Nanobody edits against a bacterial CENP-V/GFA domain-containing protein

The site on this bacterial CENP-V/GFA domain-containing protein posed a mixed chemical problem: sulfur-containing and aromatic side chains lay among charged residues and polar loops. A nanobody had to fit both kinds of surface, offsetting the cost of stripping water from any polar groups it covered.

Target sequence: MLTGGCLCGDIRYEAGAGAMHQSACHCSMCRRASGAPFVAWFSVPRANFRWLQGQPATYVSSEHGKRSFCPRCGTQLMFKDDRYADEVDLTTCSLDEPGRFAPQSHIYTATQVEWVRLADGLPRYAGSRDAVSAGA

Starting nanobody: QVQLQESGGGLVQAGGSLRLSCAASGYTSSSYDFGWYRQAPGKEREFVAAIDLGGGTYYADSVKGRFTISRDNAKNTVYLQMNSLKPEDTAVYYCAAYEPHHDREDYWGQGTQVTVSS

All structures and effects on binding were computed predictions, not measurements. Residues were numbered sequentially along each chain, without an antibody numbering scheme. Each round edited the template, meaning the best binder so far, initially the starting nanobody.

Round 1 combined p.Leu53Arg in CDR2 with p.Tyr98Leu and p.His101Pro in CDR3, and predicted binding was essentially unchanged. Arg53 still touched target Met29, and Leu98 target Tyr108. Pro101 gave up histidine's hydrogen bond to target Asp89 but stayed in the target pocket of Cys25, Cys30, Trp41 and Phe79. Preserved packing may explain the tie. The template stood.

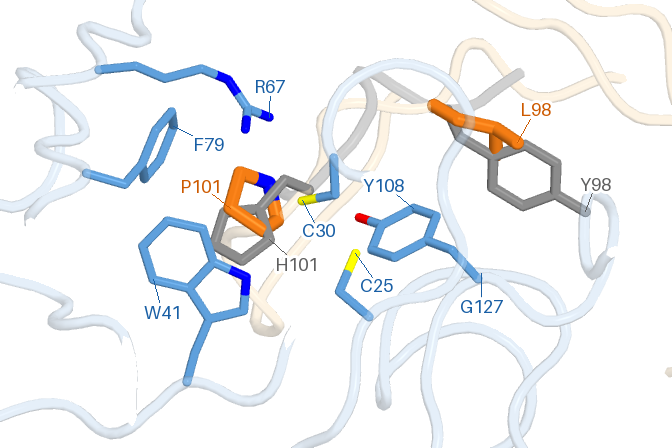
Edits p.His101Pro and p.Tyr98Leu with target Trp41, Phe79 and Tyr108, showing old side chains in gray, new ones in orange and target residues in blue. Each close-up shows one of several predicted models, with close polar atoms joined by dashes; the discussion ignores those that don't recur across predictions.

Round 2 made p.Ser30Thr, p.Gly54Arg, p.Tyr58Trp and p.His101Lys, for a predicted loss. Position 30 in CDR1 made no lasting contact either way. In CDR2, Arg54 approached the like-charged target Arg32, and Trp58 lacked tyrosine's hydrogen bond to target Arg31. Lys101 paired with target Asp89 but brought charge into a largely nonpolar pocket. Any of these three could have been costly, and the set was dropped.

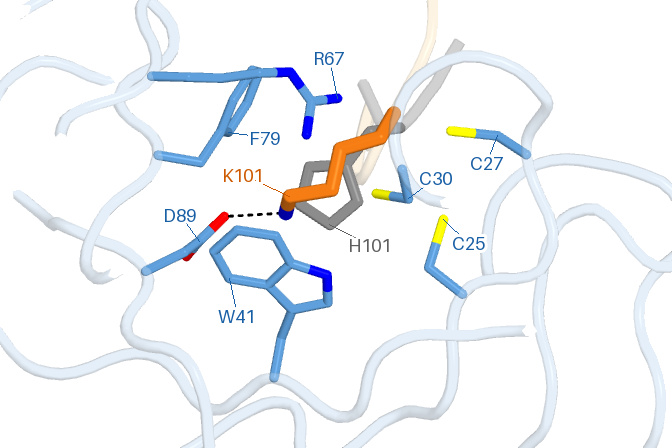
Edit p.His101Lys among target Cys25, Cys30, Trp41, Phe79 and Asp89.

In round 3, p.Asp52Tyr in CDR2 was predicted to impair binding severely and was discarded. Aspartate had touched target Ser28 and formed a salt bridge with target Arg31. Tyrosine lay against target Ala110 and Thr111 instead, where binder Ala50 and Tyr58 lost their packing. Since the bridge had also vanished in round 1 without a net penalty, crowding by the ring probably contributed.

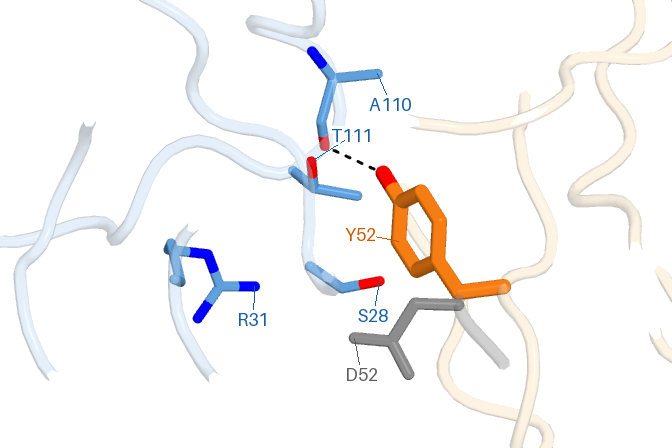
Edit p.Asp52Tyr with target Ser28, Arg31, Ala110 and Thr111.

Round 4 introduced p.Pro100Gly in CDR3, and the modelled interface improved. Proline had rested on target Cys27 and Met29, which glycine only grazed. Further along the loop, however, Asp103 reached target His21, and Arg104 and Asp106 gained hydrogen bonds to target Ser128 and Tyr108, respectively. A freer backbone may have let the loop settle. This design became the template.

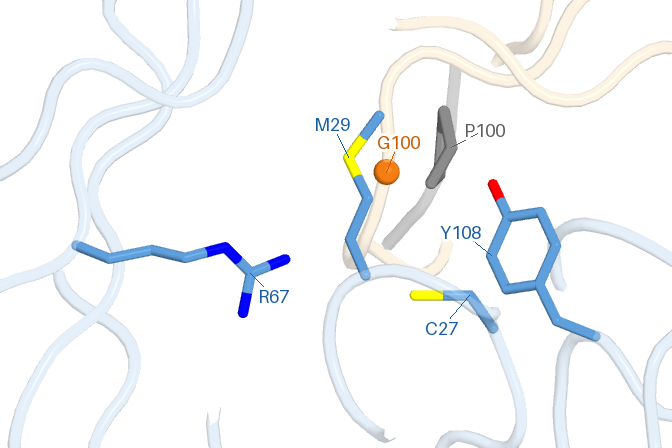
Edit p.Pro100Gly beside target Cys27, Met29 and Tyr108.

Round 5, p.Leu53Asp, left predicted binding about level. Leucine's contact with target Met29 disappeared and aspartate merely brushed target Ser28, while binder Ala50 regained target Ala110. The hydrophobic contact seemed dispensable, but the template stayed.

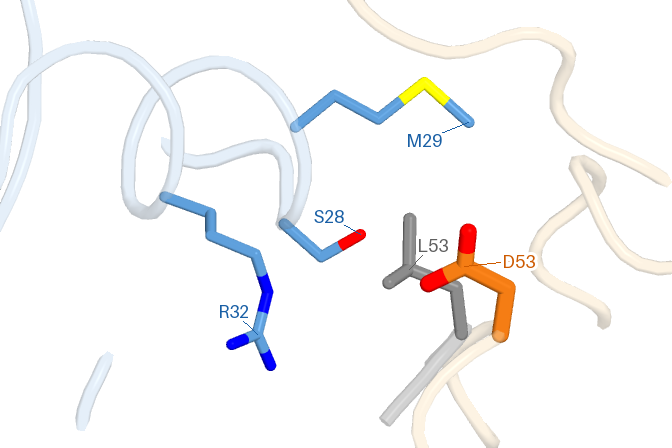
Edit p.Leu53Asp near target Ser28, Met29 and Arg32.

With p.Asp106Tyr in round 6, the modelled interface deteriorated. This CDR3 aspartate had hydrogen-bonded to the hydroxyls of target Tyr108 and Ser128. Tyrosine packed against target Tyr108 and Gly127 but kept only the bond to the Ser128 backbone. A compact carboxylate apparently suited those hydroxyls better, and Asp106 was retained.

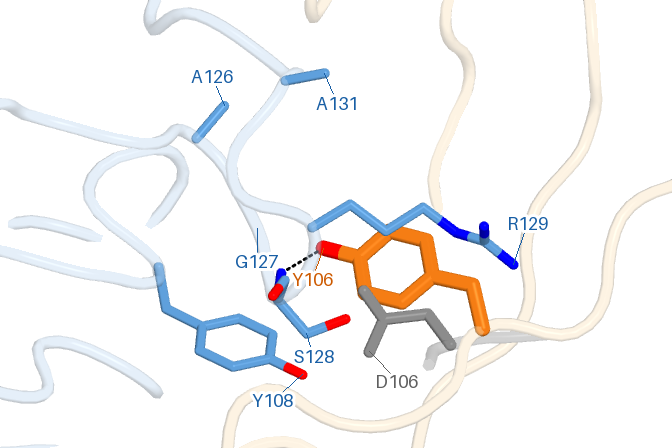
Edit p.Asp106Tyr with target Tyr108, Gly127 and Ser128.

Round 7 tried p.Leu53Ala, which made no appreciable difference to predicted binding and was not adopted. Alanine lost target Met29 and found no stable partner, again suggesting that leucine's packing contributed little.

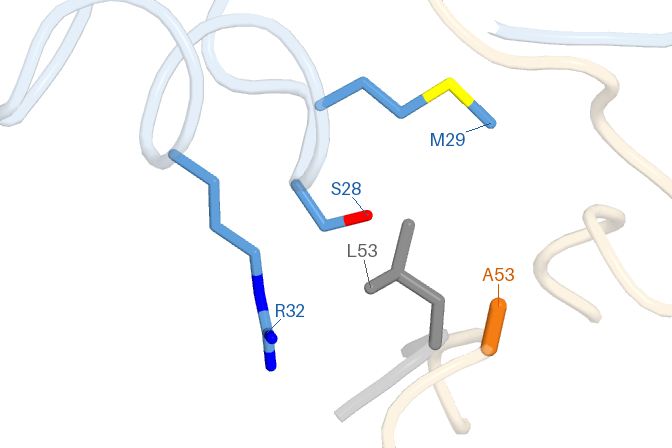
Edit p.Leu53Ala near target Ser28, Met29 and Arg32.

Round 8 joined p.His101Pro, p.His102Ser and p.Glu105Asp in CDR3, giving a predicted gain. Pro101 stayed against target Cys30, Trp41 and Phe79 without bonding to target Asp89. Position 102 exchanged a backbone hydrogen bond to target Tyr108 for a bond to target Asp81. Asp105 hydrogen-bonded to target Tyr84 and, through its backbone, target Arg83, whereas glutamate had hardly engaged. Shorter polar side chains may have fitted more closely, though no edit was isolated. All three entered the template.

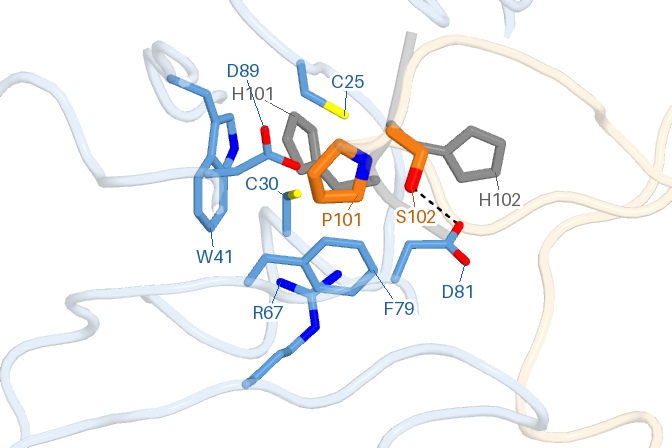
Edits p.His101Pro and p.His102Ser with target Trp41, Phe79, Asp81 and Asp89.

In round 9, p.Glu99Val in CDR3 was predicted to diminish binding. Glutamate had formed hydrogen bonds with target Ser61 and Ser62 and a salt bridge with target Arg67. Short, nonpolar valine could supply neither interaction and made only glancing contacts, a likely cause of the loss. Glu99 stayed.

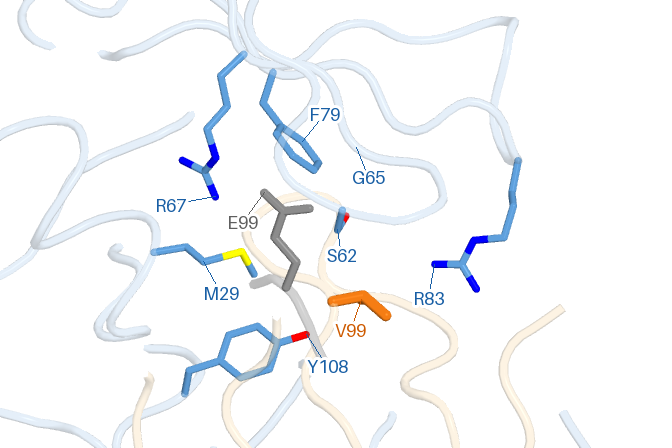
Edit p.Glu99Val with target Met29, Ser62, Arg67 and Arg83.

Round 10, p.Gly100Trp, produced a predicted loss and was set aside. Tryptophan pressed against target Cys27, Met29 and Tyr108, which glycine had only skimmed, but binder Asp33 and Glu99 lost touch with Met29. The ring seemed to gain its packing at the expense of its neighbours.

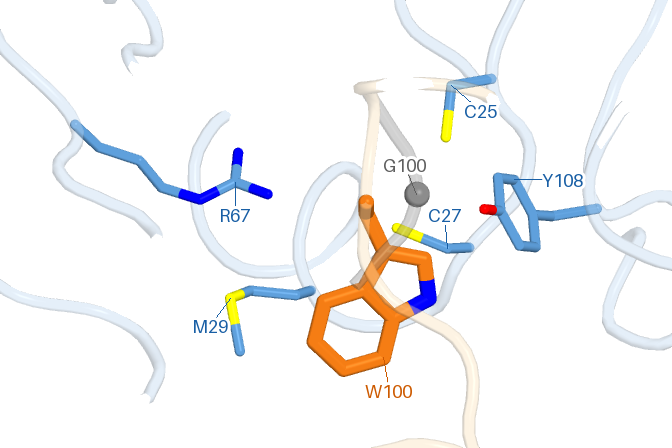
Edit p.Gly100Trp beside target Cys27, Met29 and Tyr108.

Round 11 brought together p.Thr28Ser, p.Leu53Arg, p.Gly54Phe and p.Tyr98Leu, which were predicted to boost binding. Binder position 28 remained off the interface, and Leu98 preserved the contact with target Tyr108. Arg53 kept target Met29 and hydrogen-bonded to the backbone of target Ser61. Phe54 covered Ser28 and Arg32 on a target helix that glycine had scarcely reached. These new CDR2 contacts plausibly helped, although the credit could not be divided. All four edits were carried forward.

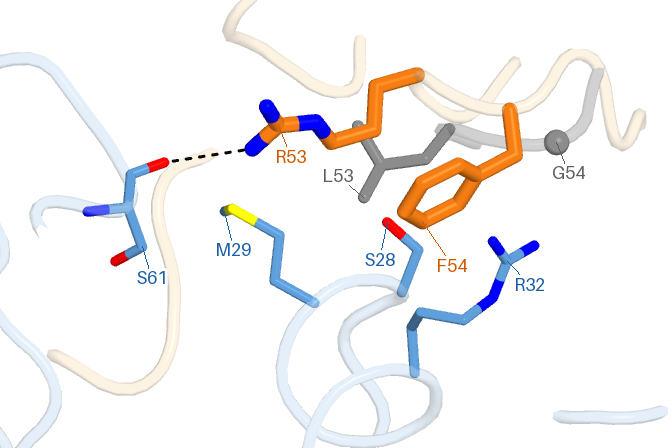
Edits p.Leu53Arg and p.Gly54Phe with target Ser28, Met29, Arg32 and Ser61.

Round 12 applied p.Glu99Val, p.Ser102Arg and p.Asp103Pro, and the modelled interface deteriorated. Arg102 gained salt bridges to target Glu87 and Asp89, and Pro103 retained backbone pairing with target Arg129. Val99, however, forfeited glutamate's hydrogen bonds around target Ser62 and its salt bridge, now with target Arg83. That echoed round 9 and may have outweighed the additions. The template was unchanged.

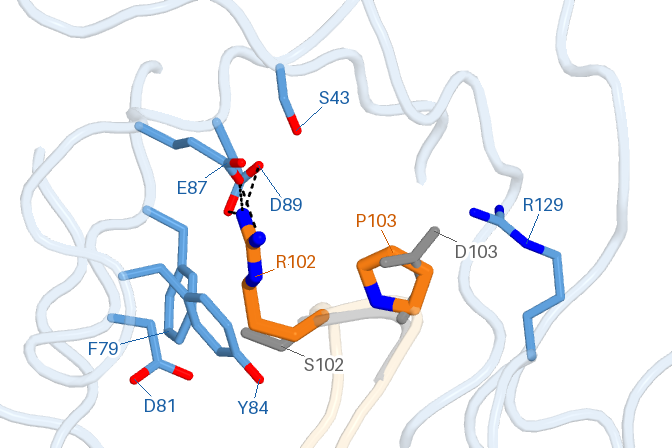
Edits p.Ser102Arg and p.Asp103Pro with target Asp81, Glu87, Asp89 and Arg129.

In round 13, p.Asp33Met, p.Pro101Tyr and p.Ser102Gly gave a predicted loss and were not kept. Tyr101 added a hydrogen bond to target Asp89 and packing against target Ile107. Met33 in CDR1 traded hydrogen bonds to target Ser28 for contact with target Tyr108 and Thr111, and Gly102 lost serine's bonds to target Asp81 and Tyr108. Either the missing polar links or extra bulk in the pocket could have been responsible.

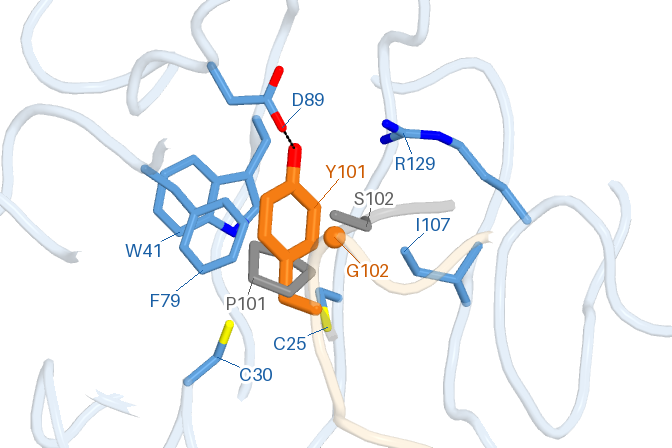
Edits p.Pro101Tyr and p.Ser102Gly with target Trp41, Phe79, Asp89 and Ile107.

Round 14 made p.Tyr58Trp alone, which was predicted to impair binding. Both rings lay on target Ala110 and Thr111, but tryptophan hydrogen-bonded to the backbone of target Gln112 in place of target Arg31. The binder's framework Lys64 also lost its salt bridge to target Glu114. Tyrosine's size and hydroxyl appeared the better match, and it remained.

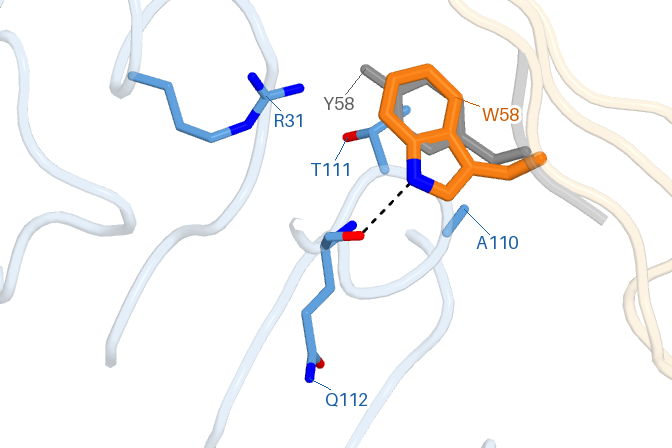
Edit p.Tyr58Trp with target Arg31, Ala110, Thr111 and Gln112.

Round 15 combined p.Tyr27Gln, p.Phe54Leu and p.Gly100Gln, and the modelled interface deteriorated sharply. Gln27 in CDR1 added a hydrogen bond to target Glu63, while Leu54 kept target Arg32 but lost target Ser28. Gln100 packed where tryptophan had in round 10, and glycine's backbone bond to target Arg67 disappeared. A side chain at 100 may again have disturbed the loop, compounded by poorer coverage of the helix. The template stood.

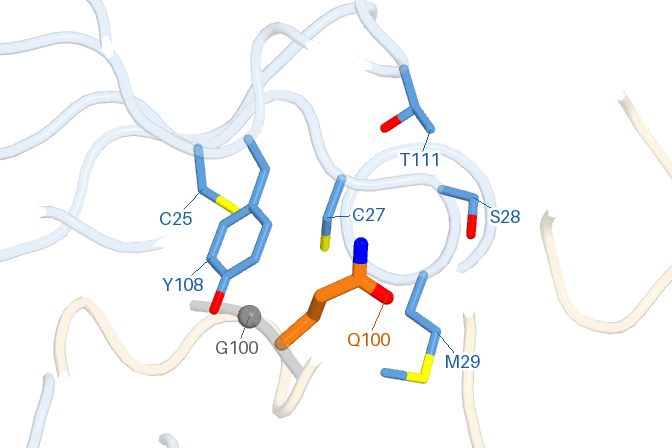
Edit p.Gly100Gln beside target Cys27, Met29 and Tyr108.

In round 16, p.Arg53Ser, p.Glu99Leu and p.Asp106Ile caused a large predicted loss and were rejected. Ser53 let go of target Met29 and Ser61. Leu99 touched target Ser62 without glutamate's polar bonds, and Ile106 left target Tyr108 and Ser128 for target Ala131. Given the earlier single edits, removing both carboxylates seemed a likelier cause than shortening position 53.

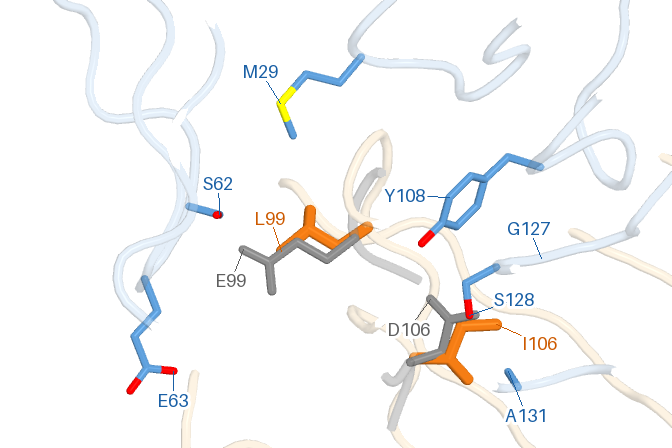
Edits p.Glu99Leu and p.Asp106Ile with target Ser62, Tyr108, Ser128 and Ala131.

Round 17, p.Tyr27Leu, was about neutral for predicted binding and was not adopted. Leucine largely withdrew from target Glu63, where tyrosine had rested, while the backbone of binder Ser28 gained a hydrogen bond to that glutamate, perhaps compensating.

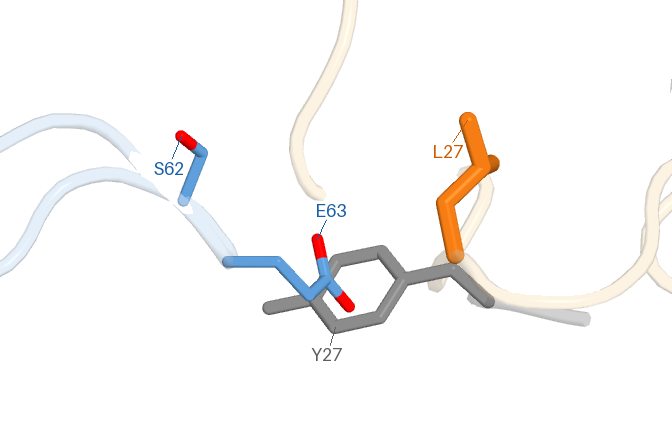
Edit p.Tyr27Leu near target Ser62 and Glu63.

The best design was the template from round 11, with a confidently modelled interface and a large predicted gain over the start. It carried p.Thr28Ser, p.Leu53Arg, p.Gly54Phe, p.Tyr98Leu, p.Pro100Gly, p.His101Pro, p.His102Ser and p.Glu105Asp.

Final nanobody: QVQLQESGGGLVQAGGSLRLSCAASGYSSSSYDFGWYRQAPGKEREFVAAIDRFGGTYYADSVKGRFTISRDNAKNTVYLQMNSLKPEDTAVYYCAALEGPSDRDDYWGQGTQVTVSS

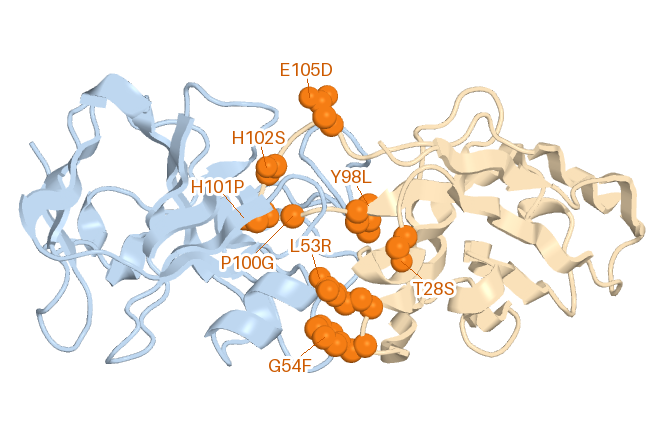
The whole final complex, with the target pale blue, the binder pale orange and side chains that differ from the start as orange spheres.

The predictions favored a CDR3 with a compact centre flanked by acidic anchors. Single edits supported Glu99 facing target Ser62 and nearby arginines, glycine at 100, and Asp106 bonded to target Tyr108 and Ser128. Combined edits supported, less directly, Pro101 in the cysteine and aromatic pocket, and short polar residues at 102 and 105 facing target Asp81 and Tyr84.

In CDR2, the predictions favored Asp52 and Tyr58 as partners for target Arg31, and possibly an aromatic ring at 54 over the target helix. Binder positions 27 and 53 tolerated the replacements tried singly, and leucine appeared sufficient at 98. The changes to avoid were bulk at 52 or 100, tryptophan at 58, and hydrophobic replacements for the carboxylates at 99 and 106, even where they offered new packing.